The target was the C-terminal region of a transcriptional regulatory protein from Marininema.

Target sequence: MSDMIILAENLHHFPICEEISKRSGVKPIFIQSRQHFEALLHLLREGDSTPVTSKGEWIELAPDVRFDHRRHLIHRHGKVYPLSSTEYKIMQSLSSQLGTPCPTMELIDAVWGIHGHVGLDSLYVYIRRLREKIEDNPSRPQLLITHHGFGYELRSLVS

Starting minibinder sequence: SEYEDLVDEFFTIAINYAYKIREARASKSPKARRLGEEFRTKLKELLKKAYDKQAEIAEDMVNSGKLTEEDKVAIMRELRNELESMYNEFLRAL

Nothing was measured at the bench; every structure and every effect on binding was a model's prediction.

## Design 1: R25N

R25, in the binder's first helix, hydrogen-bonded to the backbone of target L44. R25N was a predicted regression from the starting design, which remained the incumbent. The variant could not be placed on the target with confidence. Asparagine may have been too short to reach this part of the target, though there was no reliable structure to confirm it.

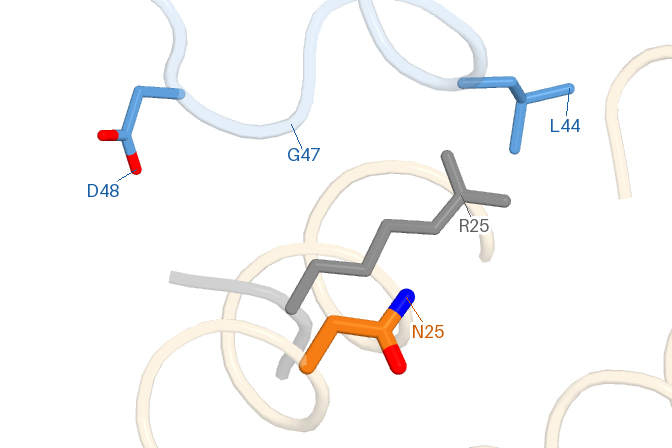
R25N near target L44, G47 and D48, with the old side chain gray, the new one orange and target residues blue. Throughout, dashed lines are the polar contacts of just the one model drawn; only those that persist from model to model count as bonds in the text.

## Design 2: E82K

E82, in the binder's third helix, hydrogen-bonded to the backbone of target N10 and lay against target F14. The computed binding call for E82K was essentially no change, and it was not kept. Lysine lost the hydrogen bond but rested on target L11 and F14, while binder R22 picked up target V52. Tolerance of a reversed charge suggested that the acid itself mattered little.

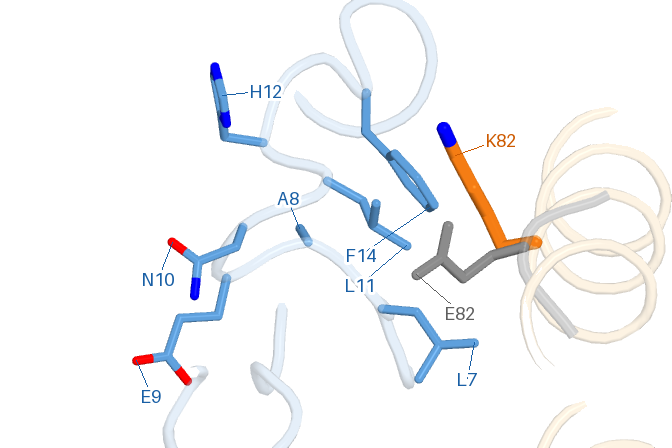
E82K beside target N10, L11 and F14.

## Design 3: I15L

I15, in the binder's first helix, sat against target L40 and V80. With I15L, predicted affinity improved, and this design became the incumbent. Leucine kept target L40 and exchanged V80 for A39 and P82. It is as hydrophobic as isoleucine but branches farther from the backbone, so the gain probably came from a shape better suited to this nonpolar patch.

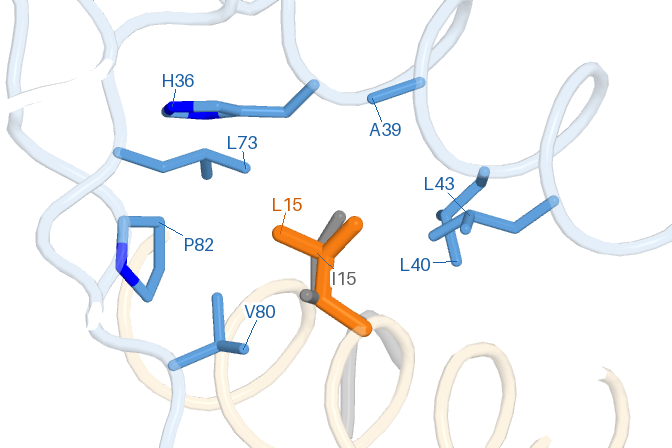
I15L among target A39, L40, V80 and P82.

## Design 4: F11M

F11, one turn earlier in that helix, pressed against target S33, H36, L40 and P82. Versus the incumbent, the F11M variant was predicted to be the weaker binder and was dropped. Methionine held the other contacts but lost target S33, and binder R22 lost a hydrogen bond to the backbone of target L43. A slim, flexible chain probably filled the site less well than a broad ring.

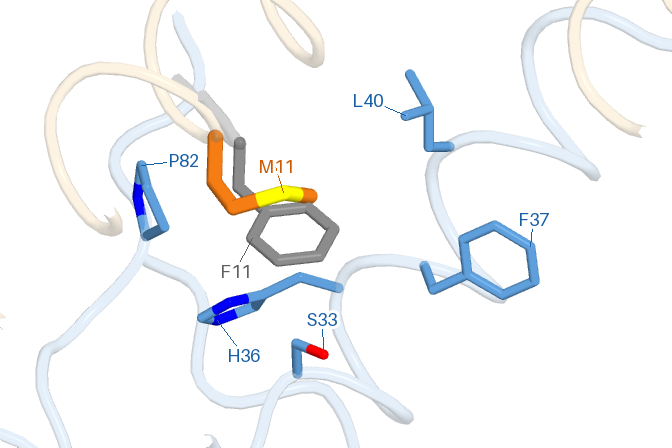
F11M with target S33, H36, L40 and P82.

## Design 5: F11E and L15I

F11E replaced the binder's ring against target S33, H36, L40 and P82, while L15I replaced the leucine touching target A39, L40 and P82. The pair was a large predicted regression and was discarded. No dependable bound arrangement emerged. Returning to isoleucine presumably gave up the earlier gain, and burying a charged glutamate against nonpolar residues would be costly, but their shares of the loss could not be separated.

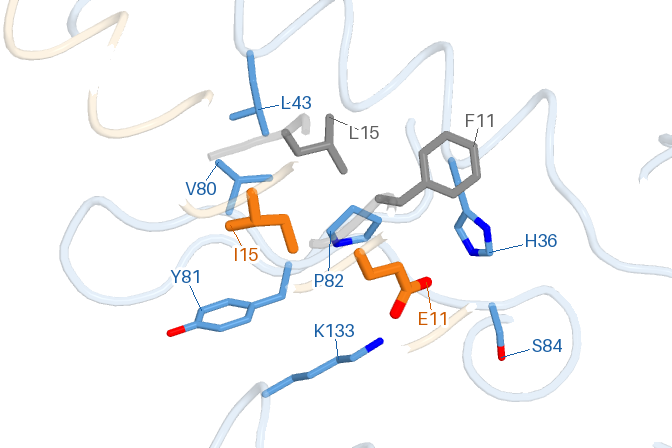
F11E and L15I near target H36, L43, V80 and P82.

## Design 6: E82W

In the incumbent, binder E82 hydrogen-bonded to target H12 and leaned on H12 and F14. For E82W, the modelled binding call was about even, so glutamate stayed. Tryptophan spread over target L7, A8 and F14, while binder E89 lost touch with target F37. Acidic, basic and aromatic residues had all fared alike here, suggesting a permissive position where added bulk bought little.

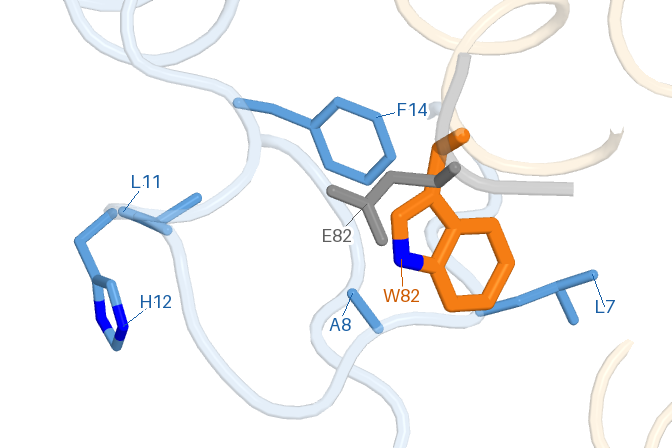
E82W beside target L7, A8, H12 and F14.

## Design 7: V7E and N16I

Both changes fell in the binder's first helix. V7 touched target I31, and N16 lay against target V80 and hydrogen-bonded to its backbone. Predicted affinity for V7E with N16I was severely compromised, and neither was retained. The model could not settle on a confident complex. Glutamate put a charge where a hydrophobic partner had been, and isoleucine's side chain cannot hydrogen-bond; either could have been responsible.

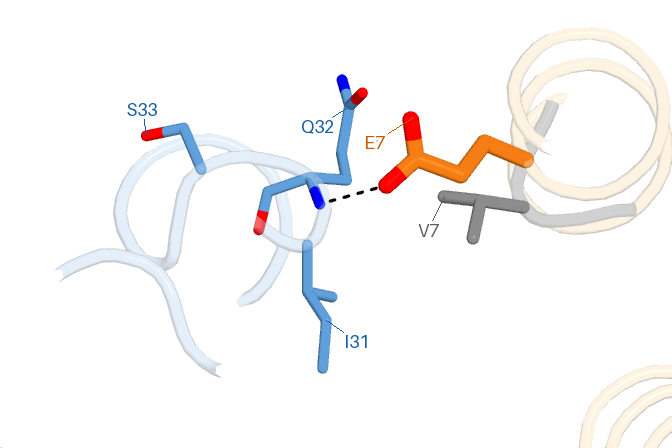
V7E near target I31, Q32 and S33.

## Design 8: F11W and F90L

Binder F11 contacted target S33, H36, L40 and P82, and F90, near the end of the binder's third helix, contacted target F37, L40 and L41. The variant with F11W and F90L was predicted to be the stronger binder and became the incumbent. Tryptophan kept the old contacts, added target F37 and hydrogen-bonded to S33, while leucine kept the partners of F90. The larger ring and its NH donor offered a plausible explanation, but neither change was tested alone.

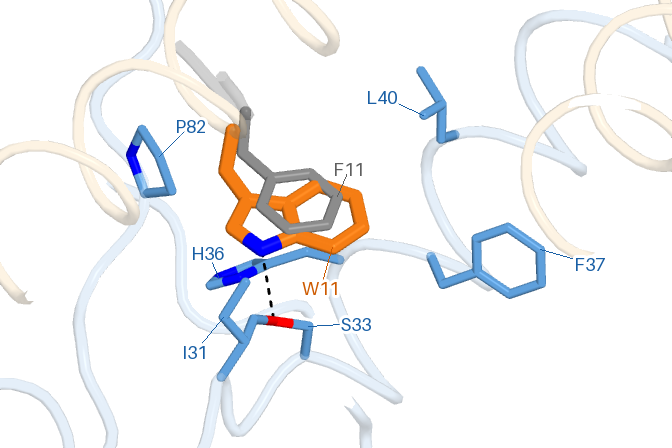
F11W among target S33, H36, F37, L40 and P82.

## Design 9: A18G

A18, in the binder's first helix, nestled against target L43 and L44. A18G was a predicted improvement on the incumbent and took its place. Glycine only grazed target L40, L43 and L44, while binder L90 gained L44. Binder A14 lost target L40, and binder Y3 and Q54 lost target I5.

The contacts did not readily explain the gain, and glycine usually destabilizes a helix. Removing the methyl group may have let the helix settle differently against the target's leucines.

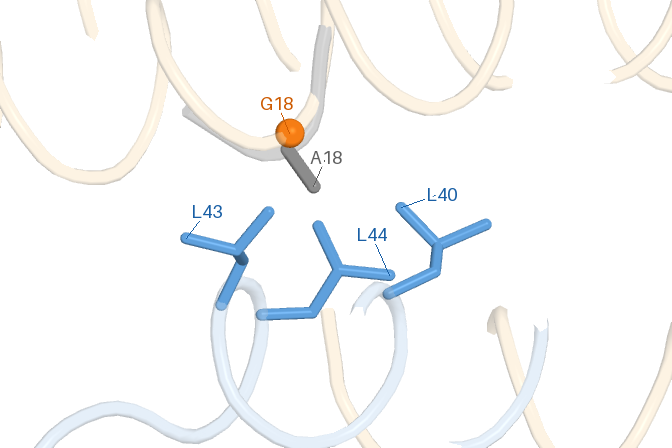
A18G facing target L40, L43 and L44.

## Design 10: L79F

L79, in the binder's third helix, rested on target I6. The predicted binding call for L79F was no real change, and leucine stayed. Phenylalanine only brushed target I6, although binder Y3 and Q54 regained target I5. The ring apparently found no additional surface to cover.

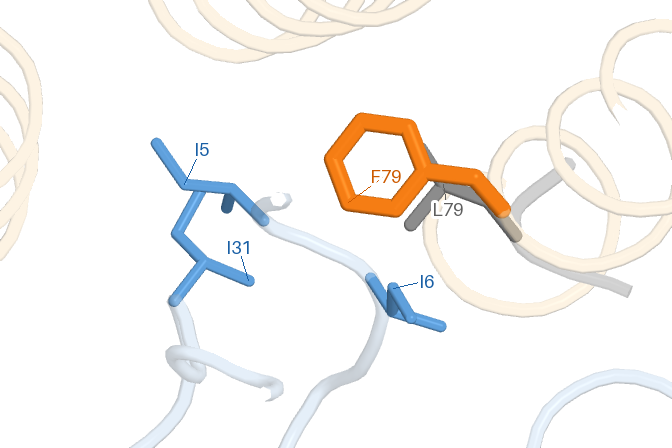
L79F near target I5, I6 and I31.

## Design 11: N16E

Binder N16 sat against target V80, on a strand, and hydrogen-bonded to its backbone. Computed affinity for N16E was badly compromised, and the change was dropped. Glutamate made no lasting contact with the target, and contacts gained by binder Y3, Q54 and I57 with target I5 did not compensate. Asparagine can both donate and accept hydrogen bonds, whereas the longer, charged glutamate only accepts. Length, chemistry or both probably spoiled the fit to the strand.

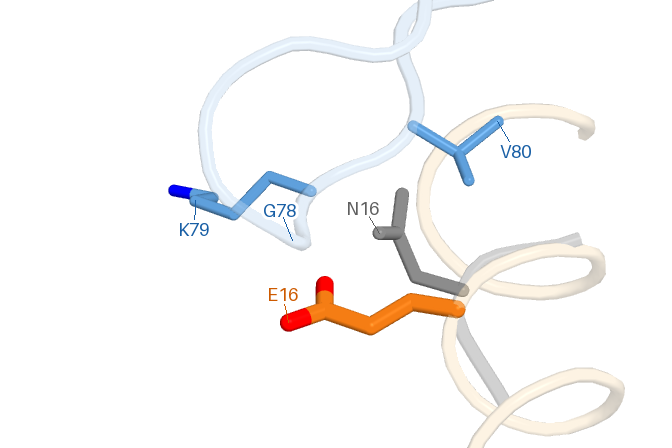
N16E beside target G78, K79 and V80.

## Design 12: Y19H

Y19, in the binder's first helix, covered target L43, V52, H75 and V80 and hydrogen-bonded to H75. The Y19H variant was expected to bind more weakly than the incumbent and was set aside. Histidine kept only target L43 and V80. Binder R22 also lost target V52 and binder L90 lost target L44, although contacts appeared elsewhere. The smaller ring probably could not span the site as tyrosine and its hydroxyl had.

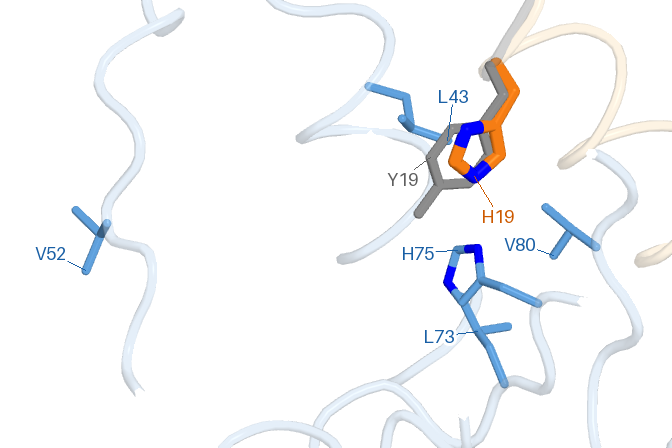
Y19H with target L43, V52, H75 and V80.

## Design 13: N16Q and F39Y

Binder N16 touched target V80 and bonded to its backbone, while F39, in the binder's second helix, touched target L44. N16Q with F39Y was a steep predicted regression, and neither was carried forward. Glutamine preserved the hydrogen bond but lost the close packing on target V80. Tyrosine shifted to target L40, and binder L90 lost target L44. If position 16 was responsible, an amide alone was insufficient and asparagine's shorter length mattered, but F39Y may also have contributed.

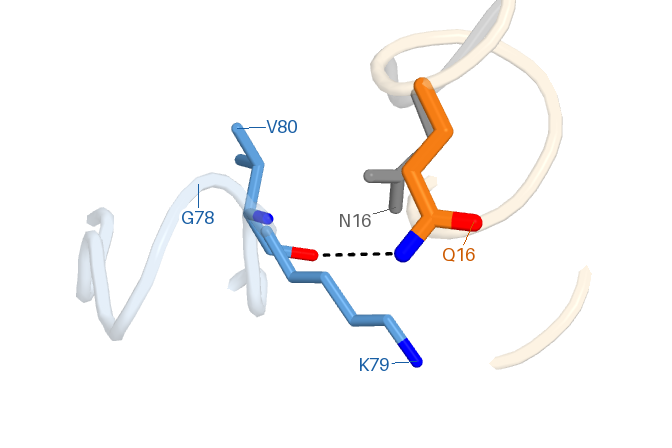
N16Q beside target G78, K79 and V80.

## Design 14: R25W

Binder R25 hydrogen-bonded to the backbone of target L44 and lay along target E46. The modelled binding call for R25W was roughly a tie, and arginine stayed. Tryptophan gave up the hydrogen bond but lay across target L44, R45 and E46. Taken with R25N, tested on an earlier incumbent, this suggested that size and reach mattered more here than positive charge.

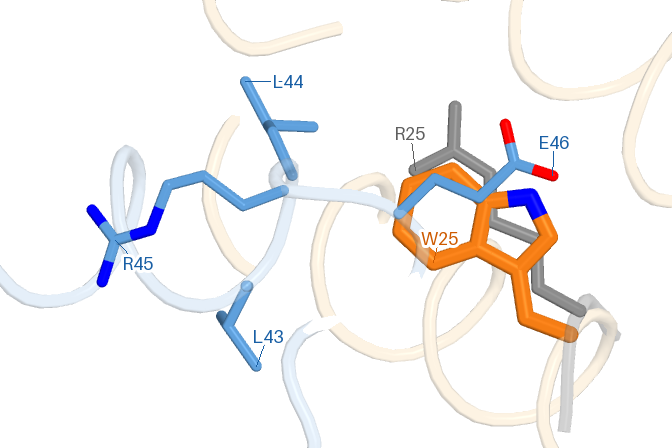
R25W against target L44, R45 and E46.

## Design 15: E89A

E89, in the binder's third helix, leaned on target F37 and L41. Predicted affinity for E89A was essentially unaltered, and it was not adopted. Alanine scarcely reached either residue, and minor contacts shifted near the target's N terminus. Glutamate is an indifferent partner for a hydrophobic surface, which may be why trimming it cost so little.

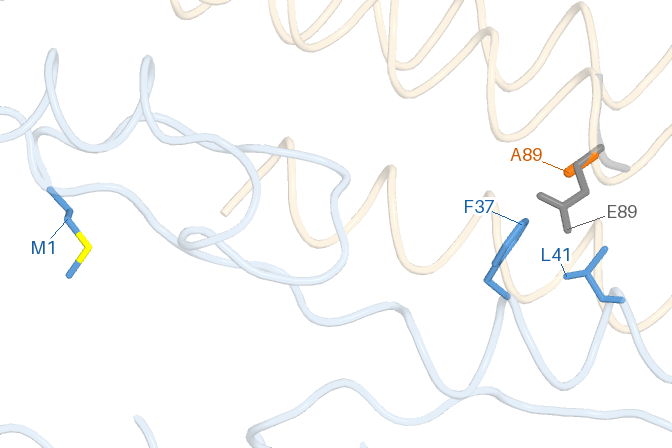
E89A near target F37 and L41.

## Design 16: K66S

K66, in the loop between the binder's second and third helices, only skimmed target S24. The K66S variant was predicted to bind about as well as the incumbent, which stood. Serine was just as marginal a contact; elsewhere, binder Q54 regained target I5 and binder E78 lost target I16. This loop position probably lay too far out to matter much.

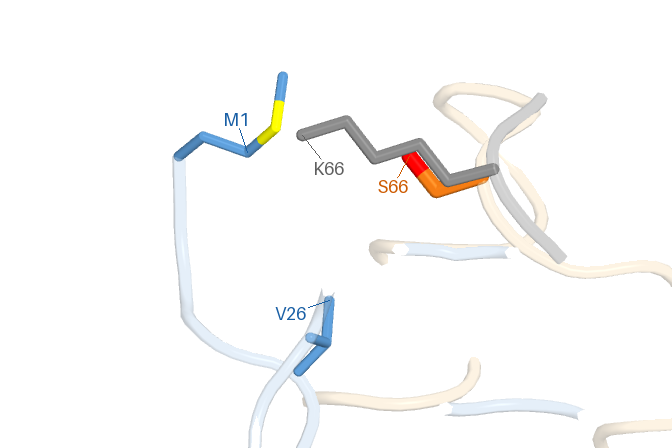
K66S near target M1 and V26.

## Design 17: F39L

Binder F39 rested against target L44. F39L brought no appreciable predicted change from the incumbent and was not kept. Leucine still met target L44, which also gained binder I21 and L94 as partners while losing binder L90. A hydrophobic side chain seemed sufficient here, with no need for a ring.

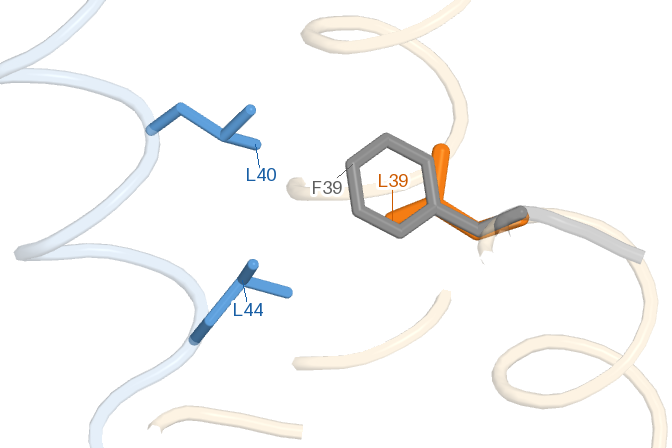
F39L beside target L40 and L44.

## Design 18: W11S

Binder W11 lay against target S33, H36, F37 and P82. The computed binding call for W11S was a loss, and tryptophan stayed. Serine kept only target P82 and formed a hydrogen bond to target Q32, while binder F39 and L90 both lost target L44. The new bond and contacts gained by binder F10 and I21 apparently could not replace the broad ring, in keeping with the loss seen for methionine.

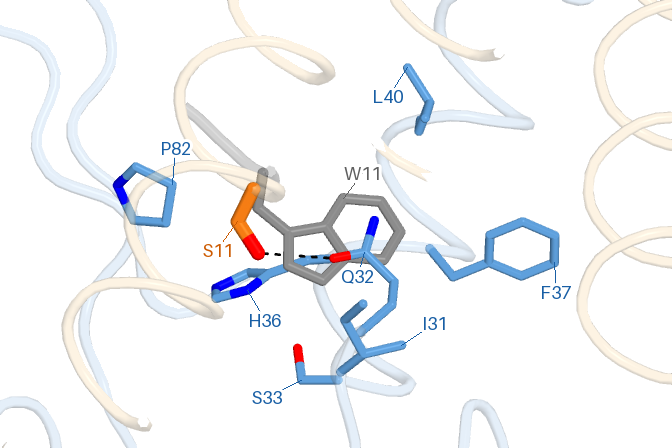
W11S among target Q32, S33, H36, F37 and P82.

## The overall best design

Design 9 was the overall best, carrying F11W, I15L, A18G and F90L. It was predicted to bind far better than the starting design, with a confidently modelled interface.

Final sequence: SEYEDLVDEFWTIALNYGYKIREARASKSPKARRLGEEFRTKLKELLKKAYDKQAEIAEDMVNSGKLTEEDKVAIMRELRNELESMYNELLRAL

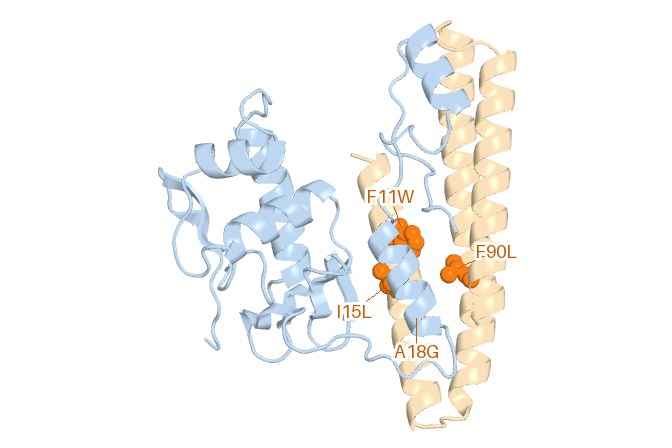
The whole final complex, with the target pale blue, the binder pale orange and side chains differing from the start as orange spheres.

## What this target wanted

The predictions favored a binder whose first helix covered the target's helical face from H36 to L44 and the neighboring strand at V80 and P82. Binder position 11 did best with a large aromatic, and position 15 with leucine over isoleucine. Position 19 preferred tyrosine, which reached target V52 and H75. Every variant lacking asparagine at binder position 16 fared far worse, though only N16E isolated that position. Glycine was preferred to alanine at binder position 18 for uncertain reasons, and position 25 accepted either of the large residues, arginine or tryptophan.

Binder L90 and F39 supplied hydrophobic cover around target L44, and leucine served equally at position 39. Salt bridges from binder D5, D8 and D71 to target R129, K133 and R23, respectively, were present at both start and finish but went untested. The changes tried at binder positions 66, 79, 82 and 89 made little predicted difference.

The predictions argued against shrinking the binder's side chains at 11, 19 or 25, and against replacing N16. Less certainly, because those changes came in pairs, they also disfavored glutamate at binder positions 7 and 11, where it would face largely nonpolar target surface.